User: The target is a DUF2262 domain-containing protein.

Target sequence: MKKELANPPSNERDRELWMQHGAGYIIFENIRKYAIDRLPAEIDENLREAHLKTIDNTIYGMMMQMDGIFDPLENENYHLALQTTIVLYEDGEVIEELNTLDGDGMCMGFHGWMENDFGNDEIVNH

Starting minibinder: MTEKEKYRLIRRKRRESFKQAYKALKAGDKKKALEILEQAKKDGGYDSPFLRPDESAQYLLDLYD

Here is the predicted structure of the unmutated complex.
Amino acid sequence: MKKELANPPSNERDRELWMQHGAGYIIFENIRKYAIDRLPAEIDENLREAHLKTIDNTIYGMMMQMDGIFDPLENENYHLALQTTIVLYEDGEVIEELNTLDGDGMCMGFHGWMENDFGNDEIVNH
Amino acid sequence: MTEKEKYRLIRRKRRESFKQAYKALKAGDKKKALEILEQAKKDGGYDSPFLRPDESAQYLLDLYD
Repeated sequence: MKKELANPPSNERDRELWMQHGAGYIIFENIRKYAIDRLPAEIDENLREAHLKTIDNTIYGMMMQMDGIFDPLENENYHLALQTTIVLYEDGEVIEELNTLDGDGMCMGFHGWMENDFGNDEIVNH
Repeated sequence: MTEKEKYRLIRRKRRESFKQAYKALKAGDKKKALEILEQAKKDGGYDSPFLRPDESAQYLLDLYD
């Protein structure tokens, strides 16, 4: 079944949180789910658990990168940055952007998303 | 200071604390990392009802066990 985005909250702060929960939802539904689906169906349960831990550590490392936690890749004159921006479109036009460096912390949201908690405002319609 | 500016300052300070804790963990100093994270908790007050800062701090510590 196709997942359909719920309408954004009207309150600016609620919408900011909703967008970050939405980013977590996208990562978990696409990246995390893809990785788990690659595990062999007939895998030893202990080995499966170890792989799941590695997947979740990788996702957390991605969250750390999005939050700017890691040391910068730089020298005296140059800085190379990998940045992530959450973009909300209305009818094909950008109406809001949030760089995750300026957000509440993807690492802070990770644990709720692991428990299928994507905040008070729904991300997708049912 | 506006409410929006206050939240941004809190978030920036919290992020800096996580960066310093991570550096301490990379250096093998788990005790210092814990001290930094505990102080950040006292200083920052976690300002979002959906975020789980205590769990995030513990997960970071556990990655470098």

All structures and binding outcomes here are computed predictions, not measurements.

Is the interaction with the target likely to be reinforced by the binder substitutions R52K and S56D?

Model: No, it is likely left as is, so the starting design remains the current lead. Binder Lys52 keeps arginine's salt bridge to target Asp117 but loses the one to Glu115. Binder Asp56 trades a hydrogen bond to the target's Cys107 backbone for one to His111.

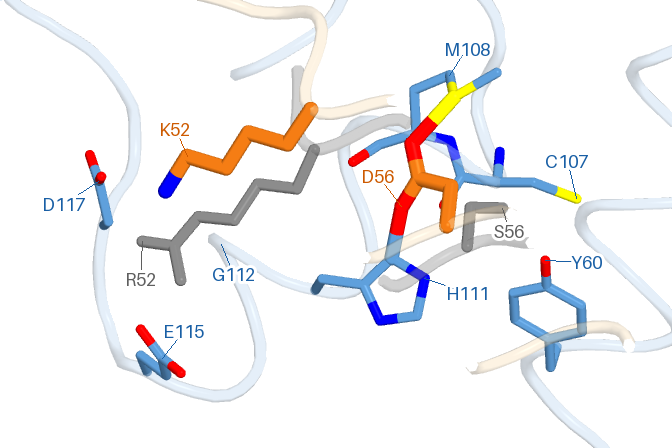
S56D and R52K, with old side chains in gray, new ones in orange, and target residues including Cys107, His111, Glu115 and Asp117 in blue. In every panel, a dashed line is a polar contact in that particular model; the discussion ignores those that don't recur across predictions.

User: What's the effect of E55F and L60K on binding?

Model: Neutral, by prediction, and neither is kept. In the binder's third helix, position 55 shifts its packing from target His111 to Met108, while the new lysine hydrogen-bonds to target Tyr60, which leucine only grazed.

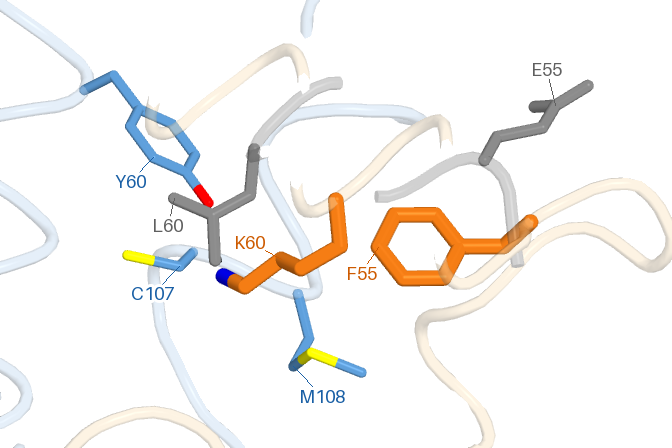
L60K and E55F near target Tyr60, Cys107 and Met108, with the old binder overlaid on the new pose.

User: Could K26L and P53V weaken the interaction?

Model: Unlikely; it should stay similar, so the lead stands. Binder Val53 packs against target Met108. Binder position 26 loses its salt bridge to target Asp71, but binder Lys23 forms one instead, which may compensate.

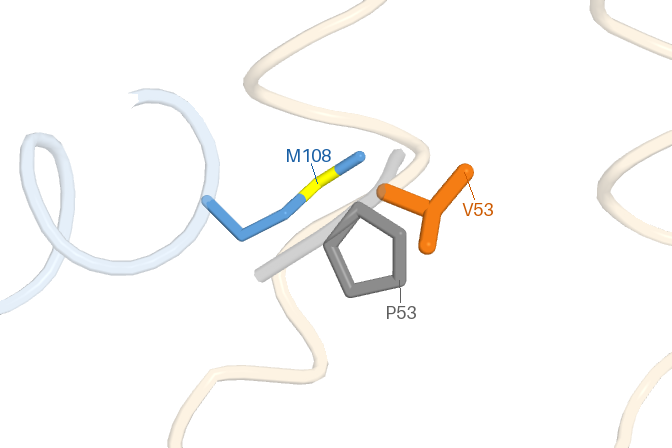
P53V beside target Met108.

User: Are Y7R, K19R and F50M likely to reinforce the interaction?

Model: Yes, it is likely reinforced, and this variant becomes the current lead. In the binder's first helix, Arg7 pairs with target Glu12 and Glu16, where tyrosine had no lasting contact. Binder Arg19 still lies against target Ile69, adding a salt bridge to Asp71 and a hydrogen bond to the Phe70 backbone. In the binder's loop, flexible Met50 retains phenylalanine's contacts and also reaches target Gln20, Gly109 and Trp113. Any of the three could contribute.

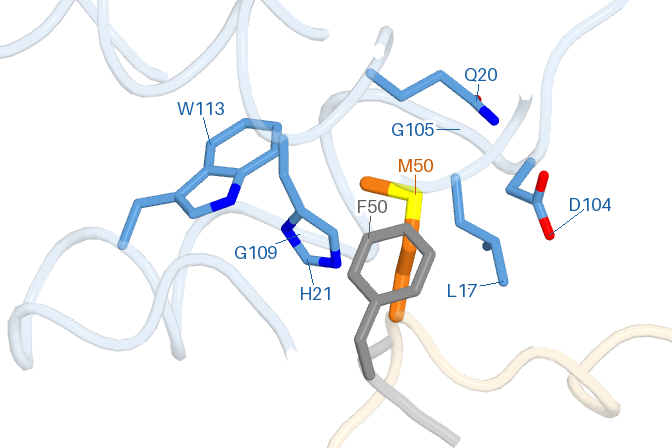
F50M among target Leu17, Gln20, His21, Asp104, Gly109 and Trp113.

User: What's the effect of R52Q and Y64F on this new lead?

Model: Neutral in the prediction, so both are dropped. Binder position 52 exchanges its salt bridge to target Glu115 for a main-chain hydrogen bond with Met108. Binder Phe64 loses tyrosine's packing against target Tyr60 and Met64.

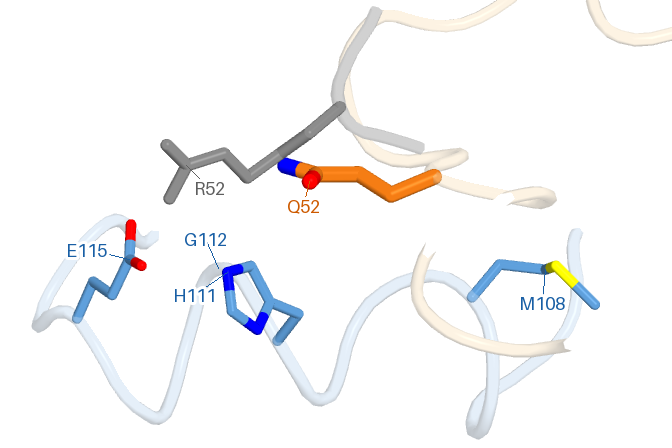
R52Q near target Met108, His111 and Glu115.

User: Could R7V and R19I weaken the interaction?

Model: Yes, they likely weaken it, and the lead is unchanged. Binder Val7 has no stable target contact, and Ile19 keeps only the packing against target Ile69. Losing salt bridges to the target's Glu12, Glu16 and Asp71 together is a plausible cause.

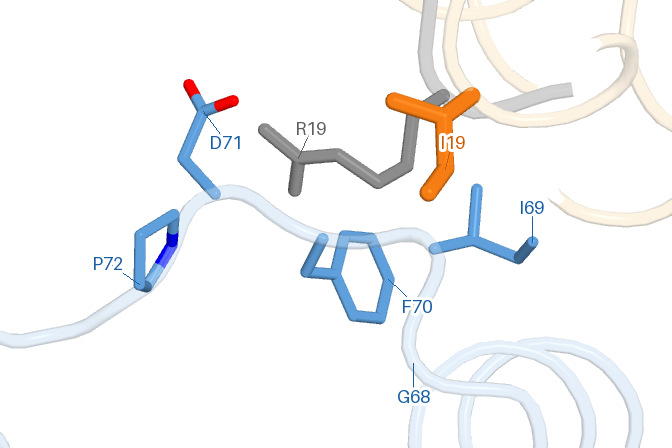
R19I beside target Ile69, Phe70 and Asp71.

User: Is binding likely to be reinforced by R19E, L51F and R52V?

Model: No, it is likely undermined severely, so the lead stays. The binder cannot be placed reliably, leaving its new contacts unknown. The replaced arginines paired with target Asp71 and Glu115, and a glutamate near Asp71 might be repelled.

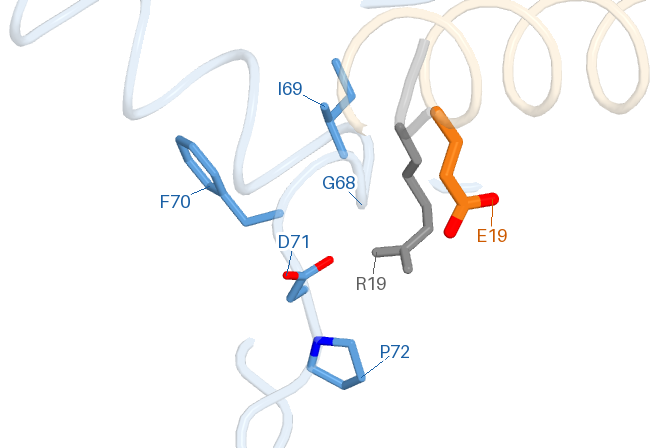
R19E with the target loop from Gly68 to Pro72.

User: How do R11A and L51Q affect binding?

Model: Positively, by prediction, and both join the current lead. Binder Ala11 gives up salt bridges to target Glu16 and Asp104 and simply rests against Asp102, but it also removes a positive charge near target Arg13. In the binder's loop, Gln51 keeps leucine's contact with target Met108 and adds a hydrogen bond to the Asp104 backbone. Reduced repulsion, the new bond or both may explain the gain.

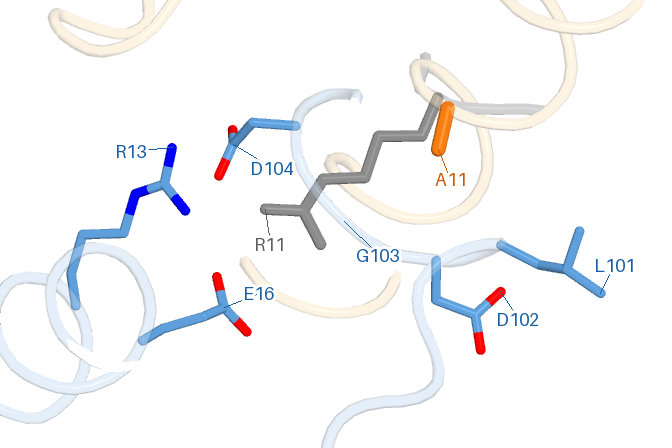
R11A near target Arg13, Glu16, Asp102 and Asp104.

User: Could A21F and L37F weaken the interaction?

Model: Unlikely; they are predicted to strengthen it and are carried forward. These positions, in the binder's first and second helices, make no persistent target contact before or after. Larger side chains might adjust the binder's own packing, but the contacts do not explain the result.

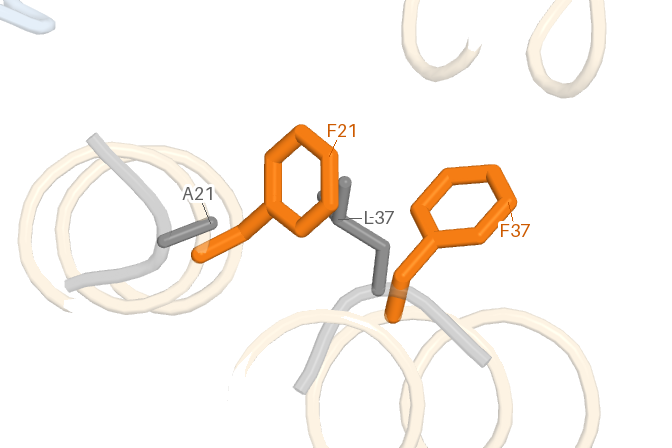
A21F and L37F, with no target residue close enough to draw.

User: Are R8Q, A11L and Y46E likely to reinforce binding?

Model: No, it is likely much weaker, and none is kept. Binder Gln8 loses arginine's salt bridge to target Glu16 and hydrogen bond to the Asp102 backbone. Binder Leu11 lies against target Asp104 instead of Asp102, and binder Glu46 loses tyrosine's packing against target Met108. The damage could come from any of these.

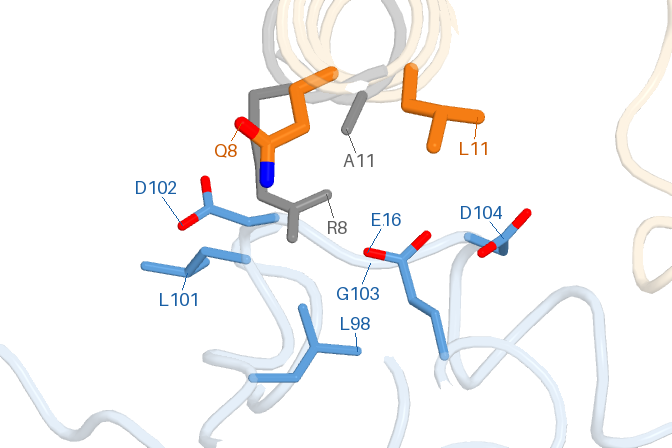
A11L and R8Q near target Glu16, Asp102 and Asp104.

User: What's the effect of R19K and S48R on binding?

Model: Negative, as modelled, so the lead holds. Binder Lys19 keeps the salt bridge to target Asp71 but loses the backbone hydrogen bonds to Ile69 and Phe70. Binder Ser48 hydrogen-bonded to target Arg13 and Asp104; arginine pairs with that aspartate but brings a like charge near Arg13, which may be costly.

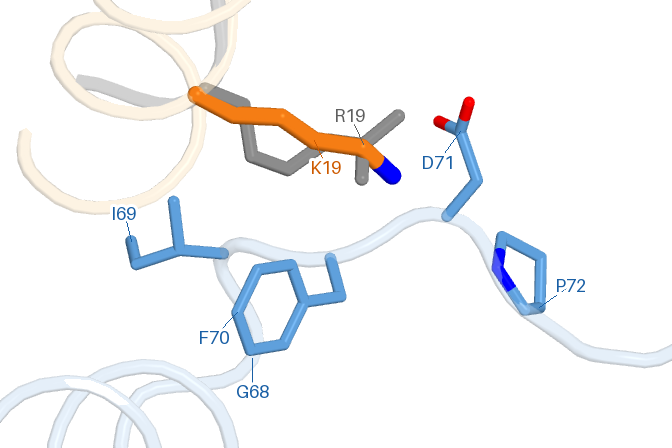
R19K beside target Ile69, Phe70 and Asp71.

User: Could Y22W, M50F and Q51V weaken the interaction?

Model: Yes, they likely weaken it greatly and are discarded. Binder Trp22 touches the same target residues as tyrosine, and Phe50 touches more than methionine, so broader contact is no guarantee. Binder Val51 cannot make glutamine's hydrogen bond to the target's Asp104 backbone, one possible cause.

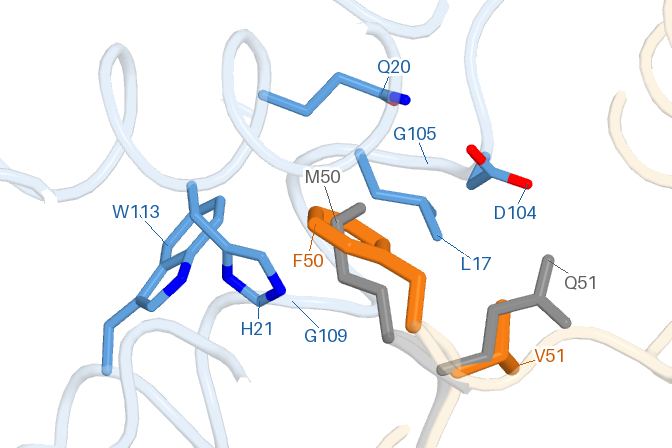
M50F and Q51V near target Leu17, His21, Asp104 and Trp113.

User: Is the interaction likely to be reinforced by R19F and Q51E?

Model: No, it is likely undermined badly, so the lead remains. Binder Phe19 lies along target Ile69, Phe70 and Asp71 without arginine's polar bonds. Binder Glu51 loses the hydrogen bond to target Asp104 and scarcely reaches that residue, perhaps because the two acids repel.

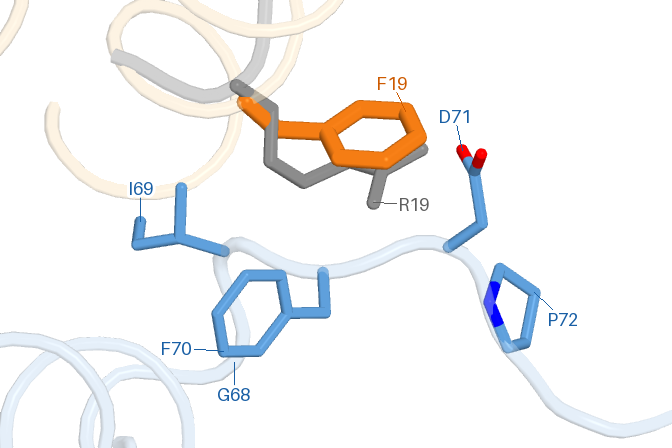
R19F beside target Ile69, Phe70 and Asp71.

User: What do R19Y and Y59L do to binding?

Model: Neutral is the prediction, and neither is adopted. Binder Tyr19 packs along the same target loop and hydrogen-bonds to Asp71, suggesting that a salt bridge from this position is not essential. Binder Leu59 keeps contact with target Tyr60 and His111 while losing hydrogen bonds to Asp56 and Asn57.

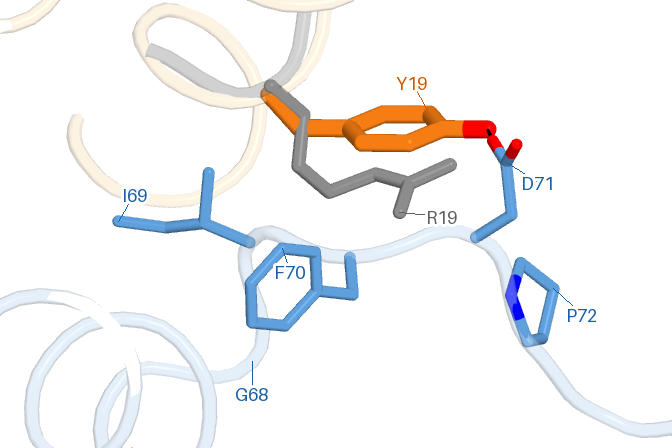
R19Y beside target Ile69, Phe70 and Asp71.

User: Could R19Y weaken the interaction when paired with Q51Y?

Model: Yes, this pair likely weakens it sharply and is set aside. Since R19Y is tolerated in the previous variant, suspicion falls on Q51Y. Yet binder Tyr51 retains both the hydrogen bond to target Asp104 and the packing against Met108. Its contacts give no explanation, though the ring may be too bulky.

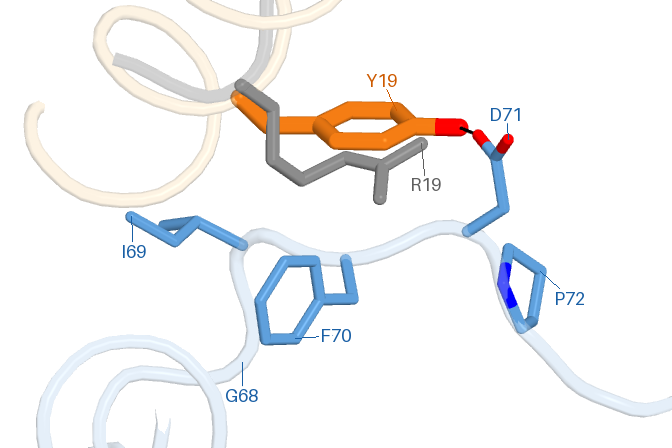
R19Y with the target loop from Gly68 to Pro72.

User: Is G45L likely to reinforce the interaction?

Model: Yes, it is likely reinforced, making this the current lead. Neither glycine nor leucine at this binder loop position has a consistent target contact, so the benefit appears indirect. Leucine allows less backbone freedom and might steady the loop that carries binder Met50 and Gln51.

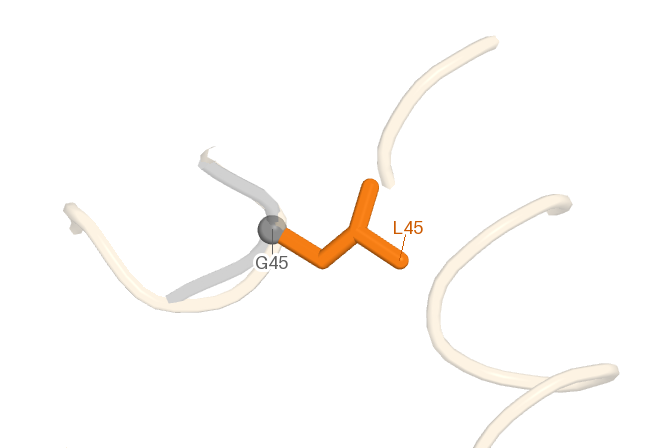
G45L, with no target residue near enough to show.

User: What's the effect of R7L, S56P and L60G on binding?

Model: Negative, by prediction, so none is retained. Binder Leu7 loses the salt bridges to target Glu12 and Glu16. Binder Pro56 loses serine's hydrogen bonds to target Tyr60, Cys107 and His111, and binder Gly60 gives up packing against target Tyr60 and Met64. Proline and glycine may also destabilize the third helix.

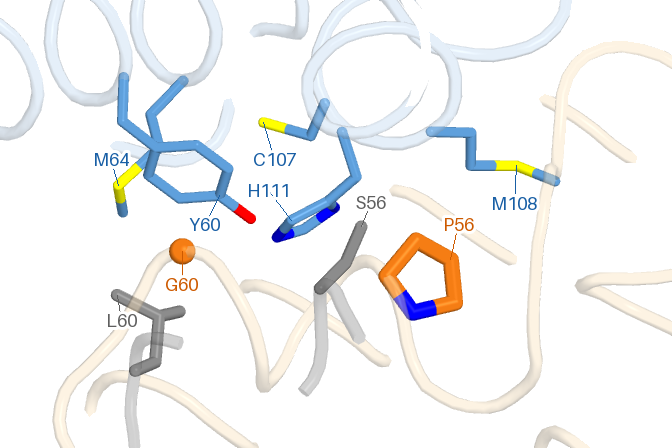
S56P and L60G near target Tyr60, Met64, Cys107 and His111.

User: Could K4H and Q51K weaken the interaction?

Model: Yes, they likely weaken it a great deal, and the lead stands. Binder position 4 only brushes the target either way. Binder Lys51 still meets target Met108 but loses the hydrogen bond to the Asp104 backbone, making it the likelier cause.

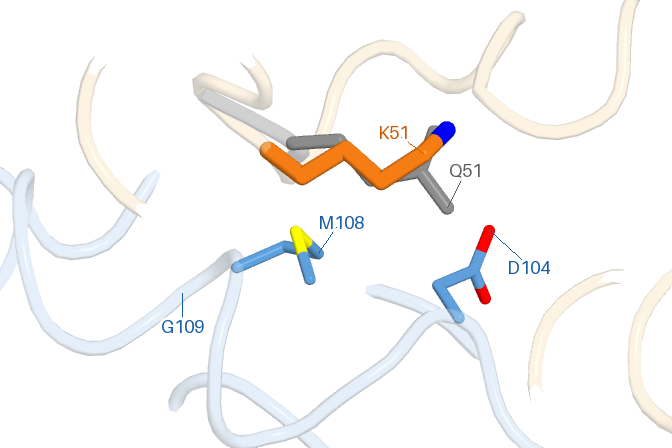
Q51K near target Asp104, Met108 and Gly109.

User: Are Y46F, Q51G and R52L likely to reinforce binding?

Model: No, it is likely undermined, and they are not kept. Binder Phe46 preserves the packing against target Met108, but binder Gly51 loses the bond to target Asp104, and binder Leu52 loses the salt bridges to target Glu115 and Asp117. Those polar losses probably loosen the loop's hold.

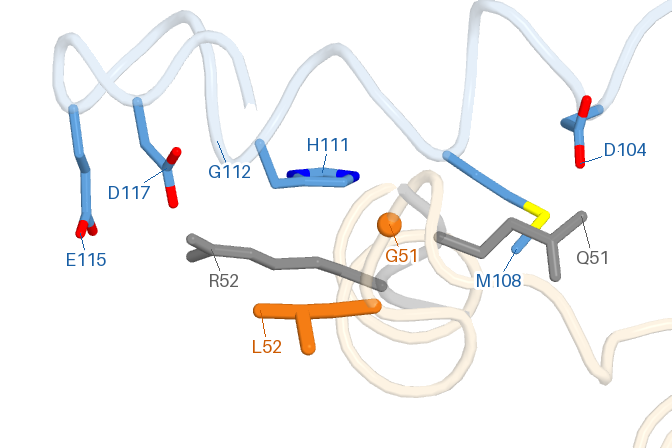
R52L and Q51G near target Asp104, Met108, Glu115 and Asp117.

User: Which design comes out best overall?

Model: The one carrying Y7R, R11A, K19R, A21F, L37F, G45L, F50M and L51Q. It is predicted to bind far better than the starting design, with a confidently modelled interface.

Final sequence: MTEKEKRRLIARKRRESFRQFYKALKAGDKKKALEIFEQAKKDGLYDSPMQRPDESAQYLLDLYD

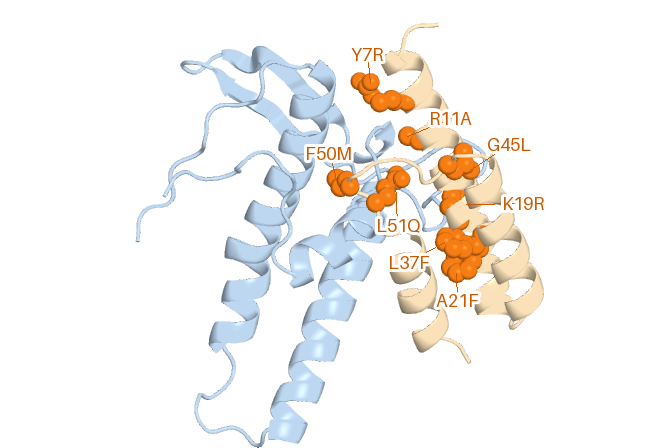
The final complex, with the target in pale blue, the binder in pale orange, and side chains that differ from the start as orange spheres.

User: What does this target want from a binder?

Model: The predictions favor a first helix that meets the target's acids and exposed backbone with arginines: binder Arg7 and Arg8 near target Glu16, binder Arg14 and Arg15 along target Leu101 to Asp104, and binder Arg19 at target Asp71, where tyrosine also seems tolerated. Binder position 11, near target Arg13, appears to suit a small neutral residue. Aromatic binder Phe18 and Tyr22 cover the hydrophobic surface around target Ile69.

In the binder's loop, they favor Ser48 and Gln51 hydrogen-bonding to target Asp104, Met50 against target His21 and Trp113, and Arg52 near target Glu115 and Asp117, though lysine or glutamine there seems acceptable. In the third helix, binder Ser56 supplies hydrogen bonds, while Tyr59 and Leu60 pack against target Tyr60. Away from the interface, they favor binder Leu45 and the Phe21 and Phe37 pair.

Above all, the predictions argue against replacing binder Gln51: every variant that does so fares worse, although each carries other substitutions too. They also discourage removing several salt bridges at once, adding positive charge at binder position 48, and putting proline and glycine into the third helix's contact face, though these lessons likewise come from combined substitutions.